Interviewer: The target is the regulatory protein RecX from Methylococcaceae.

Target sequence: MNTLVHDIKNQCLRLLTRREHSQKELLTKLMQKGFERANIQPVIDDLAKQNWQSDERFAECYARYRLQKGFGVVAIRYELSQKGIDVAVNALNEVMLTVADDWLDLLTQTYCKKYGDIEPITSHDCSKRSRFLLQRGFSSSQIQQFAKLYVLFIP

Starting binder: DDDDDDELEEFEELILLLLVLLRRLRALLDAGVISPESLSEFSSILAEIEAIVKAIAGFSSDQLSSFSPYLLFFLSNDDDDAFDDDDDDDD

Designer: Every structure and effect here comes from a computer prediction of the interface, not from measurement.

Interviewer: If Glu9Tyr and Asn77Ile are made in the binder, would you call it stronger or weaker?

Designer: Neither; predicted binding is comparable, so the starting design stays the parent. Tyr9 keeps the glutamate's contact with target His6 and reaches Thr3 too, while position 77 loses its faint touch on target Arg14.

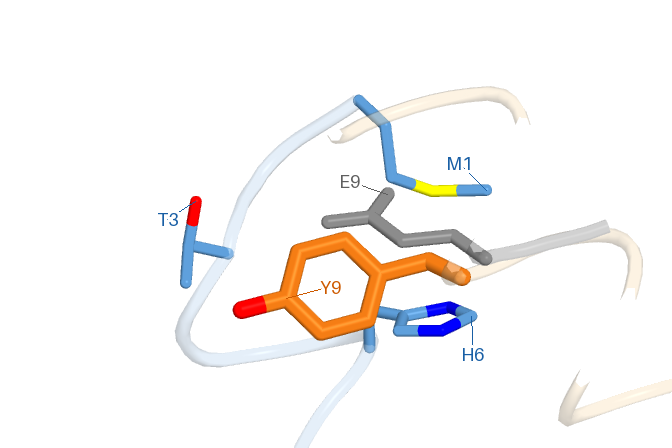
Glu9Tyr near target Met1, Thr3 and His6, with the old side chain gray, the new one orange and target residues blue. The close-ups each come from a single predicted structure, whose polar contacts are dashed; a bond that most other predictions lack is treated as absent in the text.

Interviewer: What is your best estimate for Glu9Tyr with Leu17Lys: does the pair strengthen, weaken or preserve binding?

Designer: It strengthens binding, by this estimate, and becomes the parent. Tyr9 now lies against target Thr3, His6 and Asp7, and its backbone hydrogen-bonds to Asn10. Lys17 meets target Leu13 and Trp52 as leucine does, plausibly through its long carbon stem. Binder Phe74 also gains target Asn10 and Gln11. The earlier Tyr9 pairing brings no gain, so I can't credit the tyrosine alone.

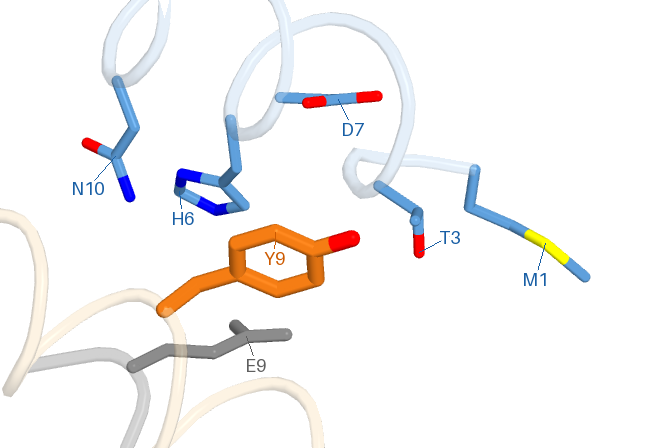
Glu9Tyr with target Met1, Thr3, His6, Asp7 and Asn10.

Interviewer: Classify the effect of Glu13Tyr and Phe83Ile on affinity: enhancing, neutral or detrimental?

Designer: Detrimental, as modelled, so the parent stays. Tyr13, in the first helix, picks up target Leu13 but gives up the salt bridge to Lys9. In the binder's tail, Phe83 nestles among target Arg19, Phe58, Cys61, Tyr62 and Tyr65, whereas the smaller isoleucine misses Phe58 and Cys61. Either loss could be responsible.

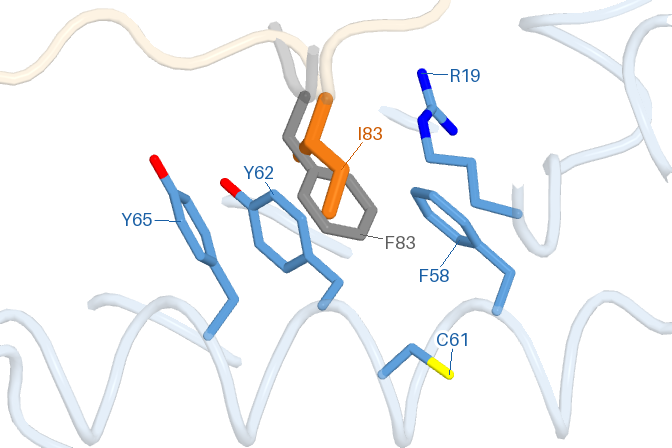
Phe83Ile with target Arg19, Phe58, Cys61, Tyr62 and Tyr65.

Interviewer: Would Leu16Ala with Asp80Ser give a stronger or weaker binder?

Designer: Neither, in the prediction, and we keep the parent. Ala16 retains target Leu13 but no longer reaches Asn10 or Arg14, a loss that seems tolerable here. Position 80 hydrogen-bonds to target Lys29 through its backbone, which serine does too.

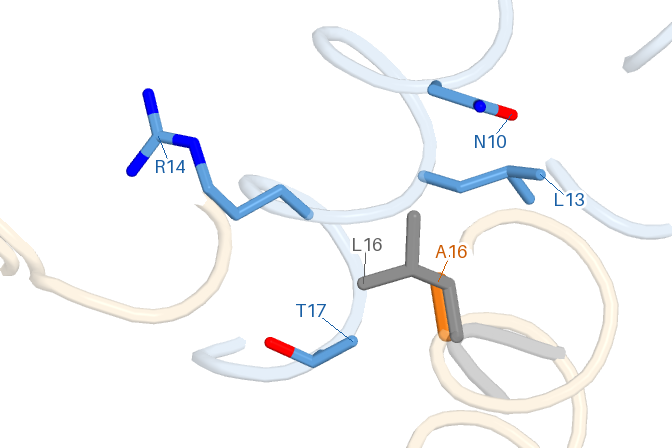
Leu16Ala with target Asn10, Leu13, Arg14 and Thr17.

Interviewer: How do you estimate Glu48Ser and Phe83Tyr affect binding?

Designer: They preserve it, by this estimate, without replacing the parent. Glu48, in the second helix, only grazes target Trp52, so serine has little to lose. Tyr83 lets go of target Cys61 but keeps Arg19, Phe58, Tyr62 and Tyr65, suggesting that either ring suits this aromatic patch.

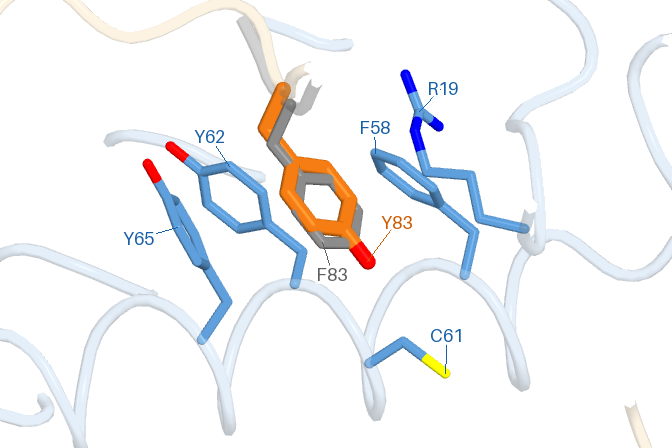
Phe83Tyr with target Arg19, Phe58, Cys61, Tyr62 and Tyr65.

Interviewer: Are Glu12Val and Asn77Ile together enhancing, neutral or detrimental?

Designer: Enhancing, as predicted, and both carry forward into the new parent. Val12 gives up a hydrogen bond to target Asn10, while Ile77 stays against target Arg14. The backbones of binder Leu75 and Ile77 now hydrogen-bond to target Arg18, and binder Asp79 forms a salt bridge with it. A better-seated loop around that arginine may explain the gain, though this trial can't divide the credit between the mutations.

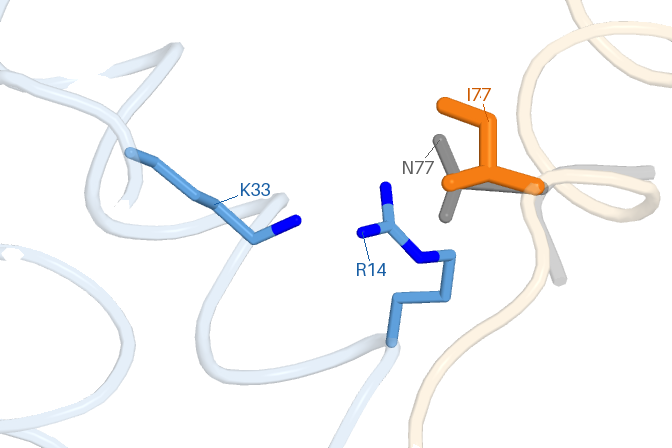
Asn77Ile with target Arg14 and Lys33.

Interviewer: With Asp79Leu and Asp81Gly, is the binder stronger or weaker?

Designer: Far weaker, by prediction, so both are dropped. Asp79 forms salt bridges with target Arg14, Arg18 and Lys33; uncharged leucine manages only a backbone hydrogen bond to Arg18. Gly81 loses the backbone bond to target Arg19, and binder residues 75, 77 and 80 lose theirs to the target as well. Removing negative charge and adding flexibility probably unsettles the loop.

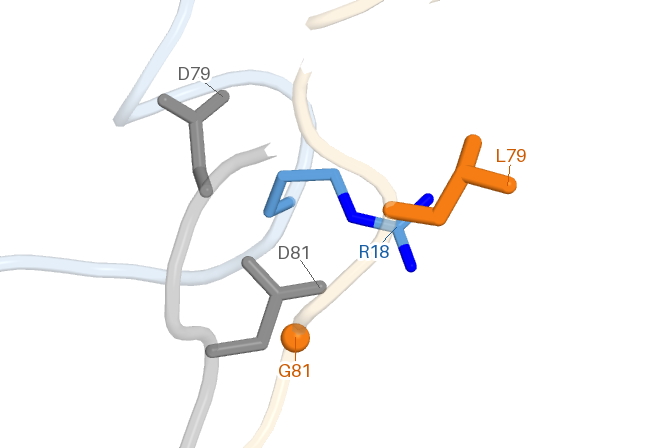
Asp79Leu and Asp81Gly near target Arg18, with the old binder laid onto the new pose.

Interviewer: Your estimate for Leu21Val with Asp79Gln?

Designer: Predicted binding weakens, and the parent stands. The shorter Val21 hardly reaches target Trp52, which leucine rests against. Gln79 lies beside target Arg14 and Arg18 but cannot form salt bridges, and the backbone bonds from binder residues 75 and 77 to Arg18 disappear. Polarity alone seems a poor substitute for charge, although valine may share the blame.

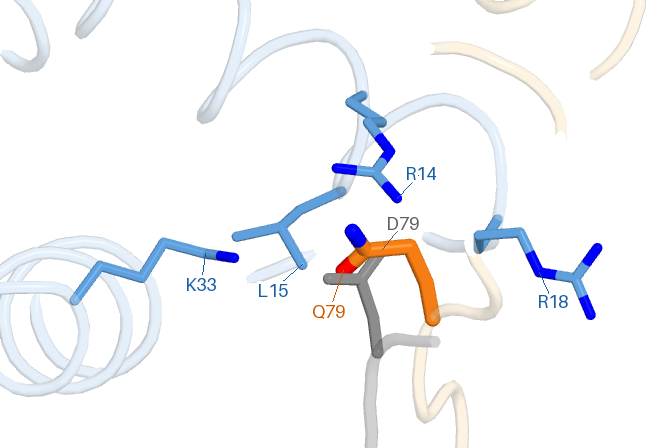
Asp79Gln with target Arg14, Leu15, Arg18 and Lys33.

Interviewer: How would you classify Lys17Leu with Leu75Glu?

Designer: Strongly detrimental to predicted affinity, so neither is kept. Leu17 touches the same target residues as lysine, Leu13 and Trp52. Glu75, in the third helix, loses the backbone bond to target Arg18, and neighboring Phe74 slips off target Asn10 and Gln11. A charge at 75 may disturb how this helix sits, but the reversion at 17 also undoes part of an earlier successful pair.

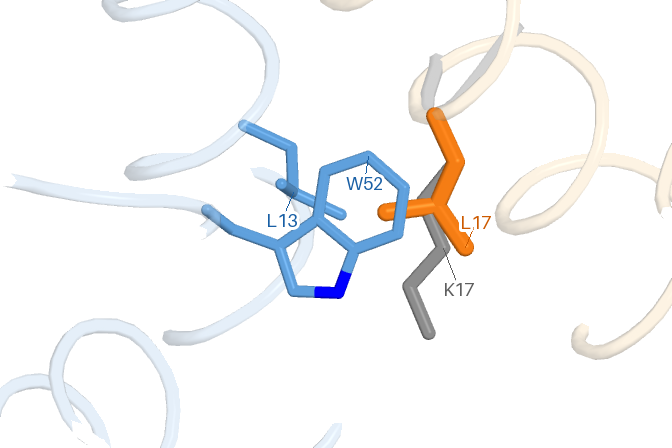
Lys17Leu with target Leu13 and Trp52.

Interviewer: Stronger or weaker with Leu16Ile and Phe74Ser?

Designer: Much weaker, as computed, and the parent is unchanged. Ile16 keeps target Asn10, Leu13 and Arg14 but loses Thr17. Phe74's ring spreads over target Asn10, Gln11 and Arg14, while serine offers only a backbone hydrogen bond to Arg14. The loop's backbone bonds to target Arg18 go too. I suspect the missing ring, since alanine at 16 is tolerated in an earlier parent, but branched isoleucine could strain the helix.

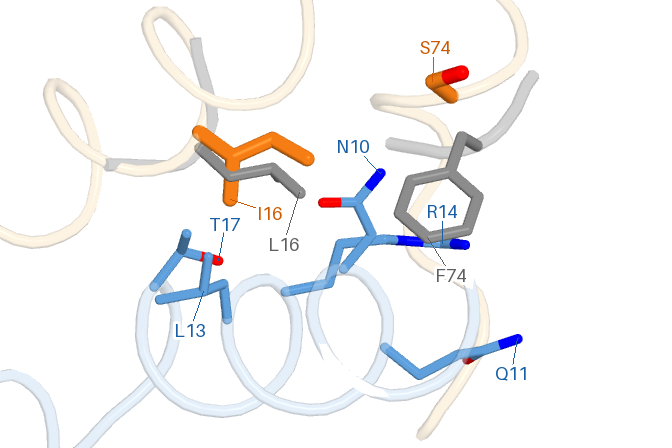
Leu16Ile and Phe74Ser with target Asn10, Gln11, Leu13, Arg14 and Thr17.

Interviewer: Do Leu16Ile and Asp79Tyr strengthen, weaken or preserve binding?

Designer: They weaken it greatly, by this estimate, and are discarded. Ile16 again misses target Thr17. Tyr79 leans on target Arg14 but loses Leu15 and the aspartate's salt bridges. That fits a need for negative charge at 79, though Ile16 appears in both this large drop and the previous one, so it remains suspect.

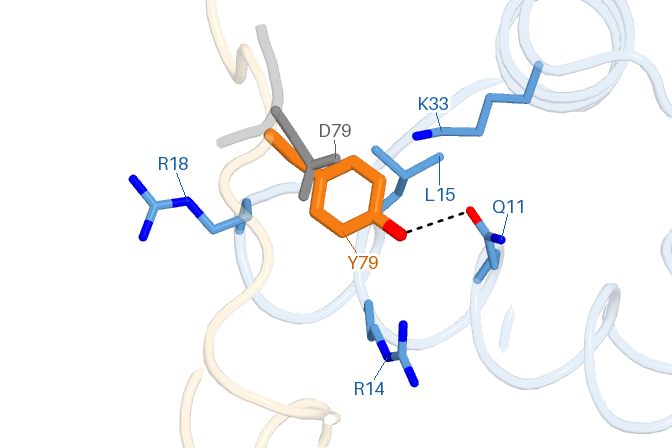
Asp79Tyr with target Gln11, Arg14, Leu15, Arg18 and Lys33.

Interviewer: Enhancing, neutral or detrimental for Asp79Ile with Asp87Trp?

Designer: Detrimental in the model, so we stay with the parent. Ile79 has no lasting contact with the target. Trp87 abandons the salt bridges to target Arg66 and Lys69 and moves to the aromatic patch that Phe83 occupies in the parent. The tail appears to rearrange, and the new ring contacts don't seem to repay the lost charge pairs.

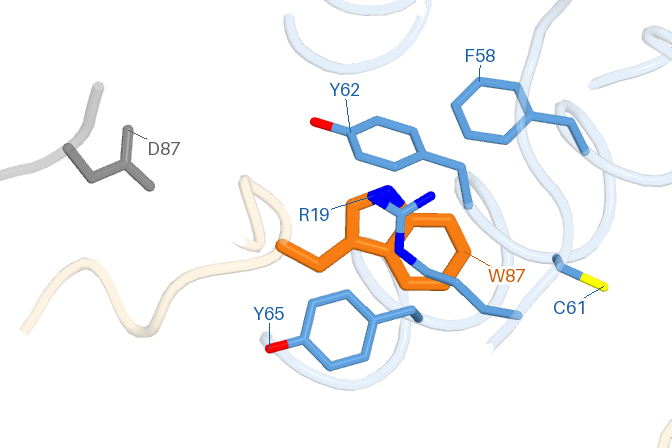
Asp87Trp with target Arg19, Phe58, Cys61, Tyr62 and Tyr65, with the old binder laid onto the new pose.

Interviewer: Would you call the binder stronger or weaker after Tyr9Ser and Leu19Ser?

Designer: Weaker, by prediction; neither carries forward. Ser9 only brushes target His6 and Asn10, losing the tyrosine's coverage of Thr3 and Asp7. Ser19 still meets target Thr17, though with less nonpolar surface than leucine. The loop's bonds to target Arg18 also vanish, so the smaller side chains may let the binder shift.

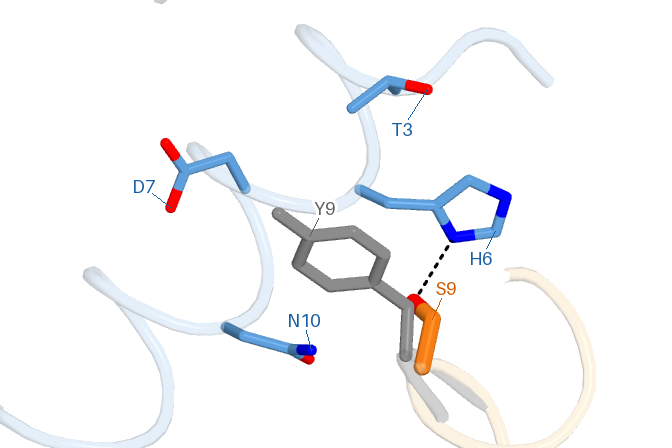
Tyr9Ser with target Thr3, His6, Asp7 and Asn10.

Interviewer: What do you estimate for Leu21Ile and Asp90Tyr?

Designer: Binding is preserved, by this estimate, and the parent remains. Ile21 maintains the hydrophobic contact with target Trp52. Tyr90 trades a backbone bond to target Lys114 and a salt bridge to Arg136 for contact with Gln135, which suggests the tail's tip is adaptable.

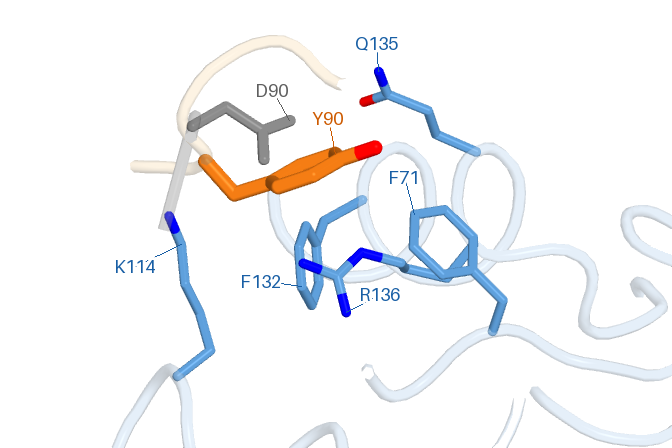
Asp90Tyr with target Phe71, Lys114, Phe132, Gln135 and Arg136.

Interviewer: And how do you classify Leu19Ile with Asp81Glu?

Designer: Neutral, as predicted, so the parent holds. Ile19 sits against target Thr17 just as leucine does. Glu81 keeps the charge and the backbone bond to target Arg19, and adds contact with Arg18 to no evident benefit.

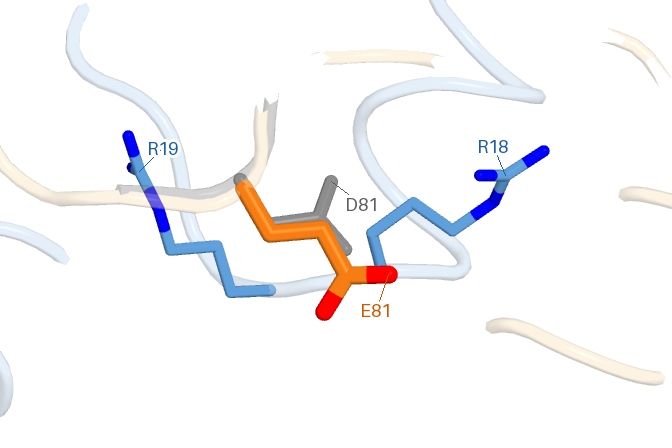
Asp81Glu with target Arg18 and Arg19.

Interviewer: Is the binder stronger or weaker with Asp85Ala and Asp91Asn?

Designer: Neither; modelled binding is comparable, and the parent is retained. Ala85 touches target Tyr62 and Arg66 but forfeits a hydrogen bond to Tyr65 and salt bridges to Arg66 and Lys69. Asn91 loses the salt bridge to target Arg136. The contacts don't explain why this costs so little.

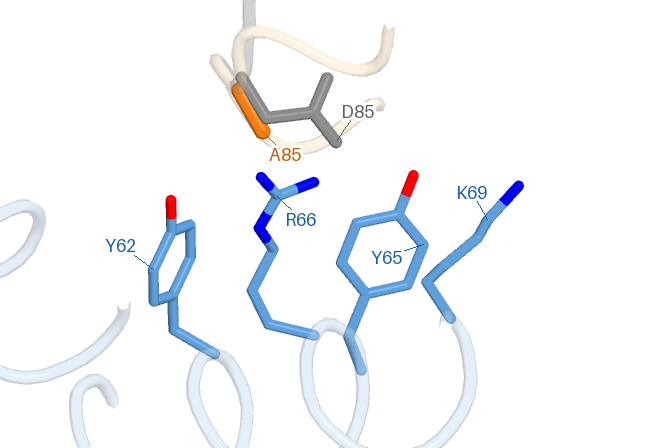
Asp85Ala with target Tyr62, Tyr65, Arg66 and Lys69.

Interviewer: Which design is best overall?

Designer: The one carrying Glu9Tyr, Glu12Val, Leu17Lys and Asn77Ile. It is predicted to bind far better than the starting design, with a confidently modelled interface.

Final binder: DDDDDDELYEFVELILKLLVLLRRLRALLDAGVISPESLSEFSSILAEIEAIVKAIAGFSSDQLSSFSPYLLFFLSIDDDDAFDDDDDDDD

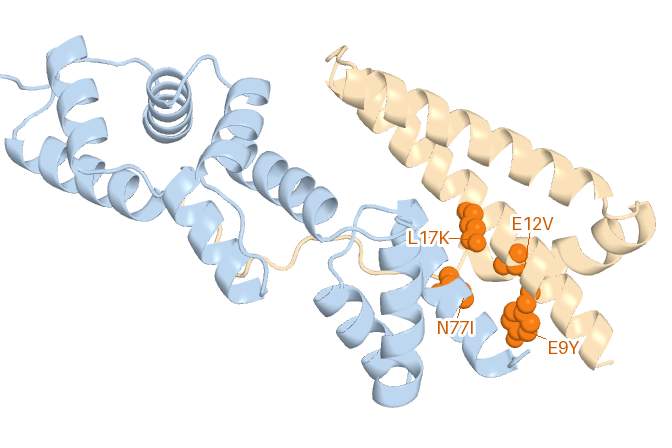
The final complex, with the target pale blue, the binder pale orange and side chains that differ from the start as orange spheres.

Interviewer: So what does this target want from a binder?

Designer: With mutations always paired, individual roles are inferences. The predictions favor a first helix that covers the target's own: tyrosine at binder position 9 against target Thr3, His6 and Asp7, glutamate at 13 beside target Lys9, and leucine or isoleucine at 19 and 21 against target Thr17 and Trp52. Val12 and Lys17 belong to the favored pairs, though their contacts don't show why.

Further along, they favor binder Phe74 over target Asn10, Gln11 and Arg14, Leu75 and Ile77 presenting their backbones to target Arg18, and above all Asp79 amid target Arg14, Arg18 and Lys33. Position 83 suits phenylalanine or tyrosine against the target's aromatic patch, while the charges at 80, 85, 90 and 91 look more dispensable.

They argue against an uncharged residue at 79, since every such design is predicted to bind more weakly. More tentatively, avoid shrinking the rings at 9, 74 and 83, or placing isoleucine at 16, glutamate at 75, glycine at 81 or tryptophan at 87.